# Recognizing a helical face of a serine/threonine protein phosphatase

A glutamine on a helix of the target holds the starting antibody in two ways, by a side-chain hydrogen bond and by a backbone pairing with CDR-H3. The target is a serine/threonine protein phosphatase from the PVC group of bacteria, possibly a single domain of it, and the binder is an antibody Fv. All structures and effects on binding here are computed, not measured.

Target: MQEAKNTARSLVRLGYDGRVYKTFRGHLARERFEHEVRVLKYLEKQGCSFVPRVLEADPESLHLVTSNCGKRVDHLSEDKLRQIYAELEQYGVRHEDPYIRNVTYDARQGRFCLIDFEFATILDQPDLGPPPPEPDPADMGPRGW

Starting design: VH: QVQLQESGPGLVKPSETLSLTCTVSGFSLSRHAGHWVRQAPGKGLEWLGVITSRRDTFYNTPFTSRLTISVDTSKNQFSLKLSSVTAADTAVYYCARLSVPHGSHWGQGTLVTVSS VL: EIVLTQSPDFQSVTPKEKVTITCRASQSVYSALHWYQQKPDQSPKLLIKHASTLESGIPSRFSGSGSGTDFTLTINSLEAEDAATYYCQQSGTFLYTFGQGTKLEIK

Here is the predicted structure of the unmutated complex.
């Protein structure tokens, strides 16, 4: 496995099988795990193809296995960034962390994708999930909203 | 109960601006997008554009220079303005909710005729 | 821009026969392809969402299949009330697009 992200909140690794392995930890880890699984399953039910698909979810270990949506992009126009997050809204979800760091390009699909839904809002059920994060000063780059 | 209703003038002179309003009930434009679609007599459906809950707009390519979609969330209304109209803009205009979780909801449509 | 091309443009059919309408996308829309029915002087009515999911209240004689670029709407035993124009529509990306339509008439 290759490590893609290792923070106080999560460990993300890439497997030989082309799957993404995410372990939730730290503050509100269980709530963030449950909500990301909830949001991703909701989006799958709506037929949204440009987000990770839940393959396995273990609530005891807070371990999530998903499909791979490609590599994060380094550059994207402000208009394209807004478009991607607006396309997600049509599936009933607002991401709530609309930065370029959550955008990937999946060459198999030939399109941009979105990842990391632990703070997303299901528009019909806006009270579900952990409270939104405070803005990180290090992430004051372009926003998709 | 979700309802959308188009309103505005049914006759517009060439070169003038076509202006329509969609009044929405049963969902909030502060959290949901509004779409405009038209259908010329005897022709197919043509998607015109969308305004999102964040007020971003995306317009179909032929209309990018002439079309403006706007929203007034306090009135739960969204509007269409199409400038420099010609006879080719004669159509039934629909406002719609095309949100995937809710299926689709359409206004009854309003015919706009462009004629001198 | 994703172009949707339907076939046929027009079909005259006998009641109780099976009807097949196709929609081809110029690039993949995965499963984000929807089917609408429109009768004269009415707004479009959603039949099938996500290529194959039957909308609530739609008769089971309607079905959809396909993914990627090639999609099919099937009416297994045509009823007289099914005379209408049928459109496919994609929501895989903005700008949304409709197919040109398929008009069904009853013999």
């Amino acid at each position: 496995m290759q490590e893609a992200k290792n923070t106080a909140r999560s460990l993300v690794r890439l497997g030989y099988d082309g799957r993404v392995y995410k372990t939730f930890r730290g503050h509100l880890a269980r709530e963030r795990f449950e909500h990301e699984v909830r949001v991703l399953k909701y989006l799958e039910k709506q037929g949204c193809s440009f987000v990770p698909r839940v393959l396995e979810a273990d609530p005891e270990s807070l371990h999530l296995v998903t499909s791979n949506c490609g590599k994060r992009v380094d550059h994207l126009s402000e208009d394209k960034l807004r478009q991607i997050y607006a396309e997600l809204e049509q599936y009933g979800v607002r991401h709530e962390d609309p930065y370029i760091r959550n955008v990937t390009y999946d060459a198999r699909q030939g399109r941009f994708c979105l990842i990391d839904f632990e703070f997303a809002t299901i528009l019909d059920q806006p009270d579900l999930g952990p409270p939104p994060p405070e803005p990180d000063p290090a992430d004051m780059g372009p926003r998709g909203w | 109960q979700v309802q959308l209703q188009e309103s505005g003038p049914g006759l517009v002179k060439p070169s003038e601006t076509l202006s329509l309003t969609c009044t929405v009930s049963g969902f909030s434009l502060s959290r949901h997008a509004g779409h405009w679609v038209r259908q010329a007599p005897g022709k197919g459906l043509e998607w015109l554009g969308v305004i999102t809950s964040r007020r971003d707009t995306f317009y179909n390519t032929p209309f990018t220079s002439r079309l403006t979609i706007s929203v007034d969330t306090s009135k739960n209304q969204f509007s269409l303005k199409l400038s420099s109209v010609t006879a080719a803009d004669t159509a039934v205009y629909y406002c719609a909710r095309l949100s995937v979780p809710h299926g689709s909801h359409w206004g009854q449509g309003t015919l706009v005729t462009v004629s001198s | 821009e994703i172009v949707l091309t339907q076939s046929p443009d027009f079909q005259s059919v006998t009641p109780k026969e099976k009807v097949t309408i196709t929609c081809r996308a110029s690039q993949s829309v995965y499963s984000a392809l929807h089917w609408y029915q429109q009768k004269p002087d009415q707004s479009p009515k959603l039949l099938i969402k996500h290529a194959s999911t039957l909308e609530s209240g739609i008769p089971s004689r309607f079905s959809g299949s396909g993914s990627g670029t090639d999609f099919t709407l099937t009416i297994n035993s045509l009823e007289a009330e099914d005379a209408a124009t049928y459109y496919c529509q994609q929501s895989g990306t903005f700008l949304y697009t409709f197919g040109q339509g398929t008009k069904l008439e009853i013999k």

Numbering runs sequentially along each chain. Binder residues are labelled heavy-chain or light-chain; unlabelled residues, such as that glutamine, Gln90, belong to the target.

## Trial 1: heavy-chain S53T

Heavy-chain Ser53, in CDR-H2, hydrogen-bonds to Glu89 and Arg94. The threonine variant is a better predicted binder and becomes the working design. It retains only a bond to Glu89, so the contacts do not explain the gain.

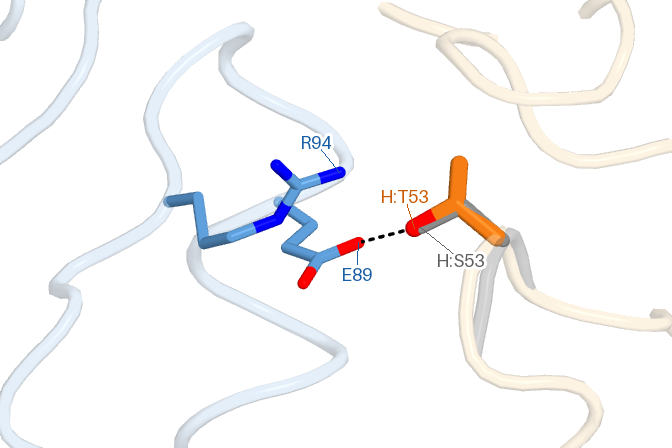
Heavy-chain S53T beside Glu89 and Arg94, with the old side chain gray, the new one orange and target residues blue. Throughout, dashed lines are the polar contacts of just the one model drawn; the text goes by what most predictions agree on, which may be fewer bonds.

## Trial 2: heavy-chain S99G and light-chain S31R

Heavy-chain Ser99 in CDR-H3 rests against Gln90, and light-chain Ser31 in CDR-L1 grazes Gly47. With both edits, computed binding is about level, and neither is kept. The glycine hardly reaches Gln90, and the arginine finds no lasting partner.

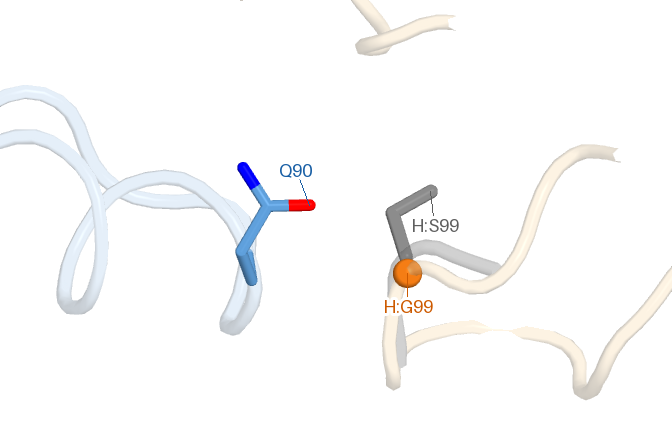
Heavy-chain S99G beside Gln90.

## Trial 3: heavy-chain V100I and light-chain Y96G

Heavy-chain Val100 makes the backbone pairing with Gln90 and lies against Gln46 and Tyr91. Light-chain Tyr96, in CDR-L3, only brushes Gln90. The variant comes out ahead in the prediction, and both edits are carried forward. Isoleucine preserves the pairing and contacts Gln90 and Tyr91, while the glycine makes no steady contact. The extra carbon may improve the fit, but this trial cannot separate the edits.

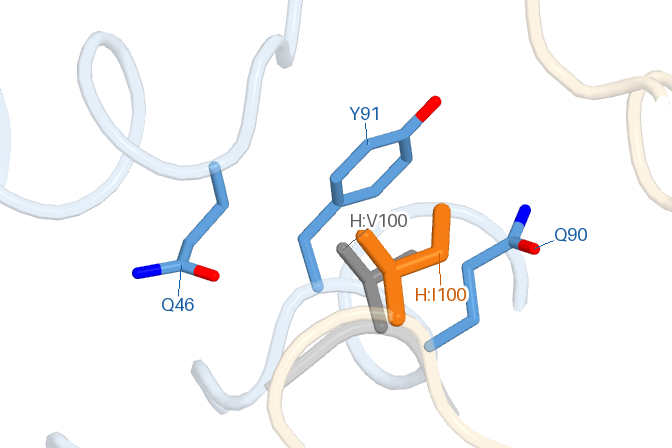
Heavy-chain V100I among Gln46, Gln90 and Tyr91.

## Trial 4: heavy-chain R54F and I100V

Heavy-chain Arg54 in CDR-H2 touches Pro98 and the like-charged Arg94, while heavy-chain Ile100 sits against Gln90 and Tyr91. Computed binding goes down sharply, and the pair is dropped. Phenylalanine spreads over Ala86, Glu89, Arg94 and Trp145, and valine trades packing against Gln90 for Gln46. Either edit could be responsible.

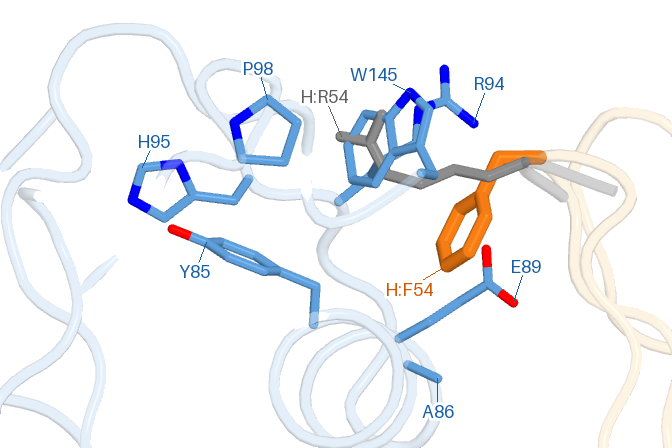
Heavy-chain R54F with Ala86, Glu89, Arg94, Pro98 and Trp145.

## Trial 5: heavy-chain I100V

This edit alone shortens heavy-chain Ile100 where it meets Gln90 and Tyr91. The result is a far poorer predicted binder, so isoleucine stays. Valine keeps the backbone pairing, but hydrogen bonds from light-chain His50 to Tyr91 and light-chain Ser91 to Gln90 disappear as others form. In this setting, the larger side chain may help seat the neighboring loops. Valine alone could thus account for trial 4, leaving the phenylalanine's effect unresolved.

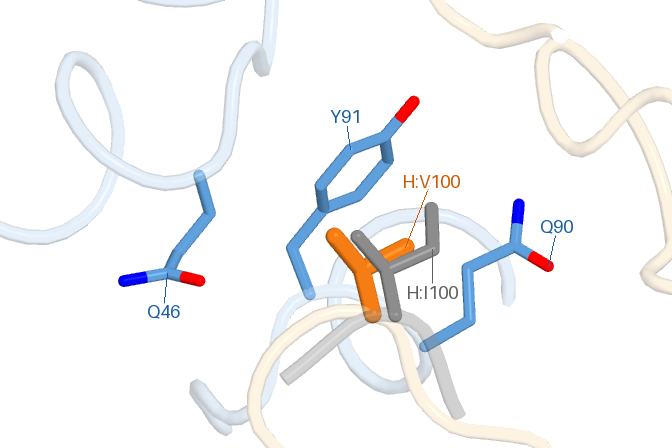
Heavy-chain I100V among Gln46, Gln90 and Tyr91.

## Trial 6: heavy-chain P101E

Heavy-chain Pro101 in CDR-H3 lays its ring against Gln46 and Tyr91. Glutamate here is predicted to be very harmful and is not kept. It hydrogen-bonds to Tyr42 but leaves Tyr91 and approaches Asp124. Repulsion between the acids, and loss of proline's restraint on the loop, probably outweigh the new bond.

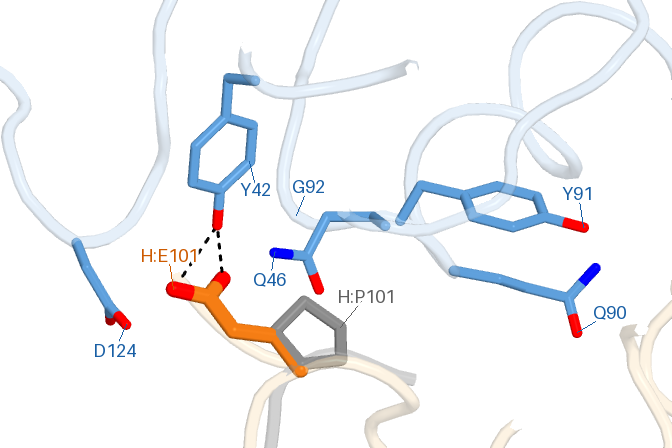
Heavy-chain P101E with Tyr42, Gln46, Tyr91 and Asp124.

## Trial 7: heavy-chain D56E and light-chain T93N

Heavy-chain Asp56 in CDR-H2 touches Arg82, and light-chain Thr93 in CDR-L3 bonds through its backbone to Gln83. The edits are predicted to be harmless but bring no advantage, so the working design stands. Glutamate forms a salt bridge with Arg82. Asparagine keeps the backbone bond, which plausibly depends little on the side chain.

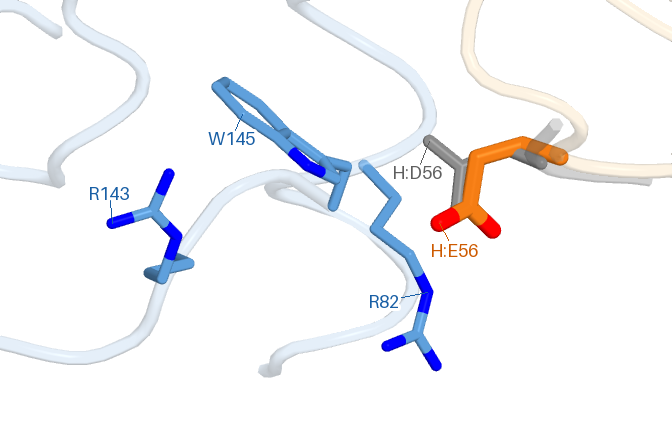
Heavy-chain D56E near Arg82 and Trp145.

## Trial 8: heavy-chain R55K and S99L

Heavy-chain Arg55 in CDR-H2 has no stable target partner, and heavy-chain Ser99 now just skims Gln90. This variant comes out far behind in the prediction and is set aside. Lysine also finds no partner, whereas leucine presses against Gln90 and Gly92. Heavy-chain Ile100 loses its packing against Gln90, and light-chain His50 its bond to Tyr91. Crowding by leucine is the likelier cause, though it is not tested alone.

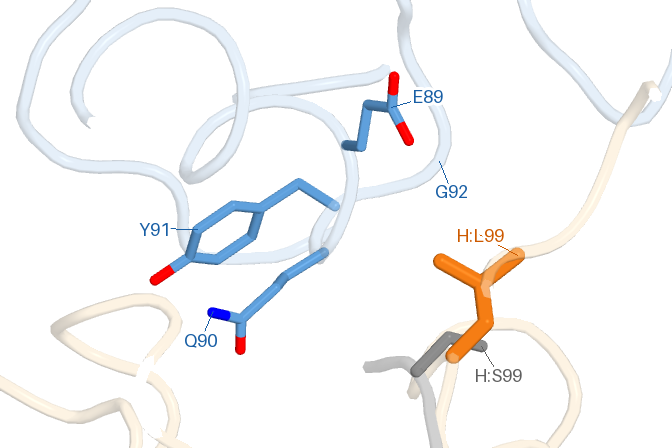
Heavy-chain S99L beside Gln90 and Gly92.

## Trial 9: heavy-chain A33L and light-chain F94I

Heavy-chain Ala33 in CDR-H1 scarcely reaches Glu89, and light-chain Phe94 in CDR-L3 has only a glancing contact with Gln83. The edited design is expected to be a stronger binder and becomes the working design. Leucine lies against Glu89, while isoleucine meets Ala86 and Gln90 and bonds through its backbone to Glu87. Aliphatic side chains seem to fit this helix, whose polar residues offer hydrocarbon stems, but the credit belongs to the pair.

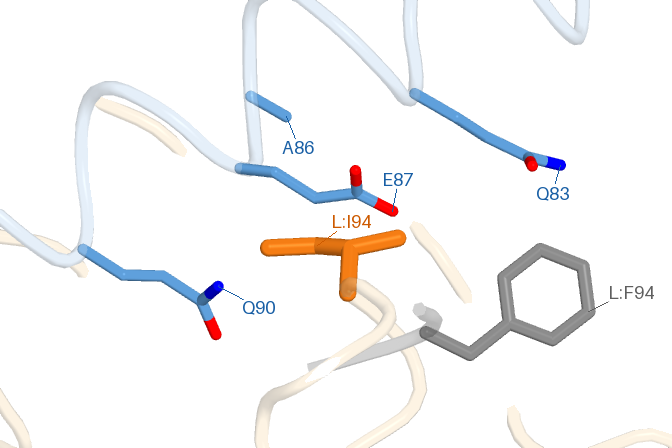
Light-chain F94I with Gln83, Ala86, Glu87 and Gln90.

## Trial 10: heavy-chain D56T

In the working design, heavy-chain Asp56 forms a salt bridge with Arg82. Threonine leaves computed binding about the same and is not adopted. It still touches Arg82, suggesting that the charge pair adds little, as is common where water competes for both partners.

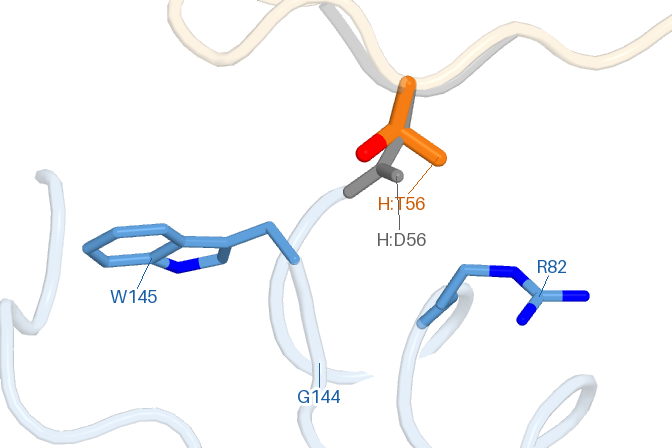
Heavy-chain D56T near Arg82 and Trp145.

## Trial 11: heavy-chain R54K and light-chain Y30W

Heavy-chain Arg54 contacts Arg94 and Pro98, and light-chain Tyr30 in CDR-L1 leans on Arg111. The variant draws level in the prediction, and neither edit is retained. Lysine exchanges Pro98 for Trp145 but still puts a positive charge near Arg94. Tryptophan stays on Arg111 and adds a bond to the Gln109 backbone, without net benefit to the pair.

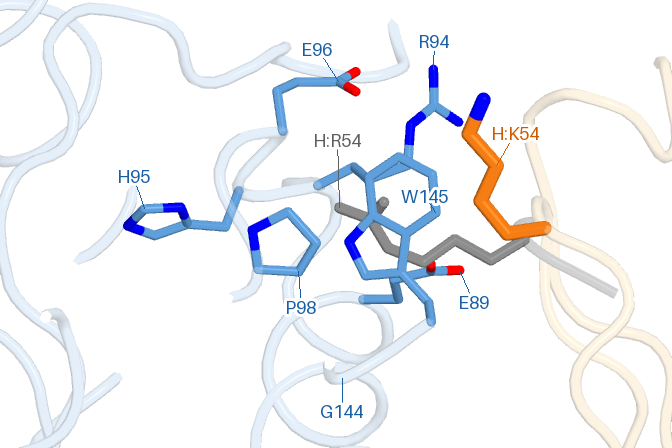
Heavy-chain R54K with Arg94, Pro98 and Trp145.

## Trial 12: heavy-chain R31I and light-chain S91T

Heavy-chain Arg31 in CDR-H1 lies across Leu123 and Pro126, while light-chain Ser91 in CDR-L3 bonds through its backbone to Gln90. Computed binding hardly moves, and the working design is unchanged. Isoleucine touches only Leu123 and threonine keeps the bond, so the Pro126 contact may be dispensable.

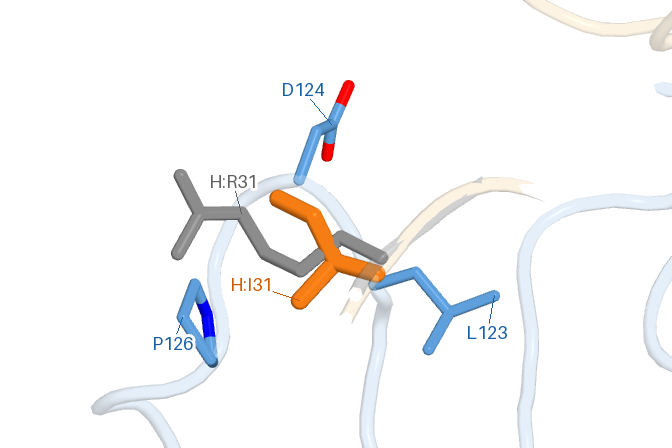
Heavy-chain R31I beside Leu123, Asp124 and Pro126.

## Trial 13: light-chain S91H

Histidine now replaces light-chain Ser91, the backbone partner of Gln90. The edit is predicted to be neutral and is not carried forward. The bond survives with serine, threonine or histidine, which may explain this position's tolerance.

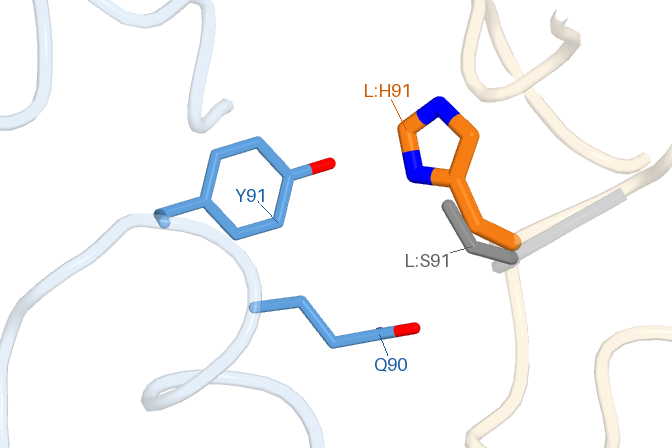
Light-chain S91H beside Gln90 and Tyr91.

## Trial 14: heavy-chain T53Y

Heavy-chain Thr53 now nestles against Glu89 and hydrogen-bonds to both it and Arg94. With tyrosine, the design is expected to be a much weaker binder, so threonine remains. The tyrosine contacts Glu89, Arg94 and Leu123 and bonds to the Val93 backbone, but the earlier hydrogen bonds are gone. Its ring probably carries the hydroxyl beyond partners that serine and threonine can reach.

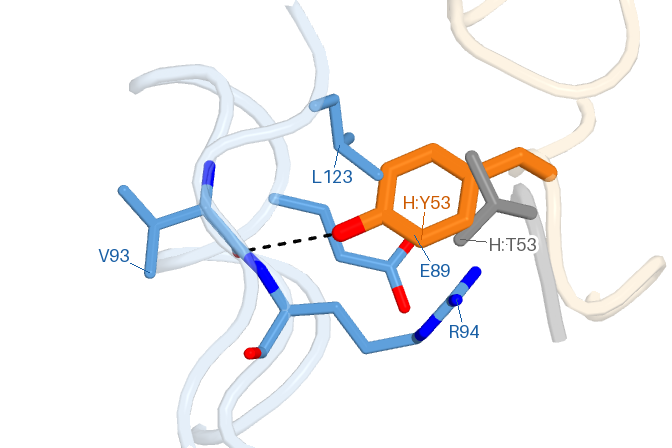
Heavy-chain T53Y with Glu89, Val93, Arg94 and Leu123.

## Trial 15: heavy-chain I100V and light-chain Y30G

Heavy-chain Ile100 now contacts Gln46 and Tyr91 while pairing with the Gln90 backbone, and light-chain Tyr30 rests on Arg111. Together the edits give a comparable predicted binder, and they are not kept. Valine reproduces the isoleucine's contacts, and glycine gives up Arg111. The contrast with trial 5 suggests that valine's cost depends on its surroundings, altered here by both the trial 9 edits and the glycine.

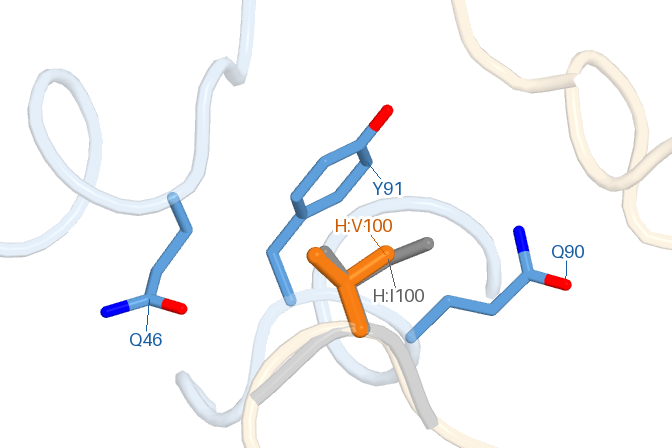
Heavy-chain I100V with Gln46, Gln90 and Tyr91.

## Trial 16: light-chain Y30H

A smaller ring replaces light-chain Tyr30 against Arg111. Computed binding is essentially unchanged, and tyrosine stays. Histidine maintains the contact, and together with the tryptophan and glycine variants it points to a permissive position.

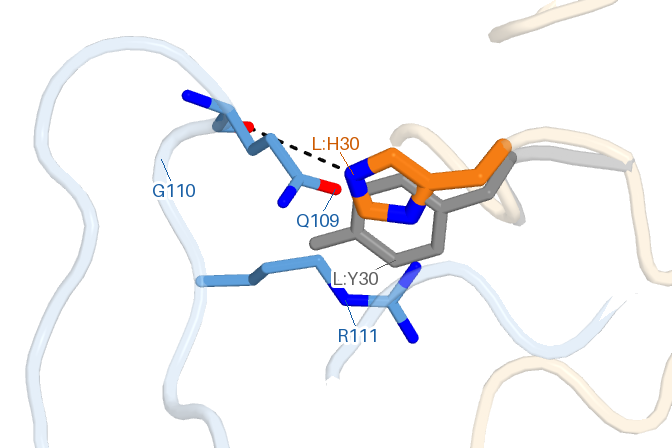
Light-chain Y30H near Gln109, Gly110 and Arg111.

## What the target wants from a binder

The best design is that of trial 9, a far better predicted binder than the start, with a confidently modelled interface. It carries heavy-chain A33L, S53T and V100I and light-chain F94I and Y96G.

Final design: VH: QVQLQESGPGLVKPSETLSLTCTVSGFSLSRHLGHWVRQAPGKGLEWLGVITTRRDTFYNTPFTSRLTISVDTSKNQFSLKLSSVTAADTAVYYCARLSIPHGSHWGQGTLVTVSS VL: EIVLTQSPDFQSVTPKEKVTITCRASQSVYSALHWYQQKPDQSPKLLIKHASTLESGIPSRFSGSGSGTDFTLTINSLEAEDAATYYCQQSGTILGTFGQGTKLEIK

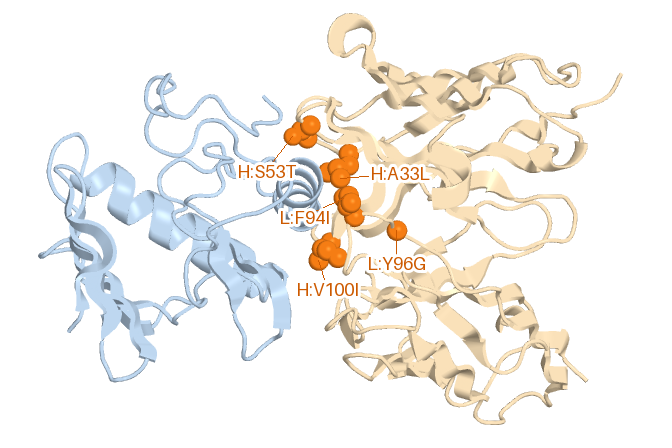
The final complex, with the target pale blue, the binder pale orange and side chains that differ from the start as orange spheres.

The predictions favor a close nonpolar fit around Gln90 and Tyr91, supplied by heavy-chain Ile100 and Pro101 and anchored by backbone hydrogen bonds to Gln90. They also favor a small hydroxyl side chain, preferably threonine, at heavy-chain 53, facing Glu89 and Arg94. Aliphatic heavy-chain Leu33 and light-chain Ile94, tested only together, extend the fit along the helix. Heavy-chain 31 and 56 and light-chain 30, 91 and 93 accept the alternatives tried.

The predictions disfavor glutamate at heavy-chain 101 near Asp124, a large ring at heavy-chain 53, probably bulk at heavy-chain 99 and, in some settings, the shorter valine at heavy-chain 100.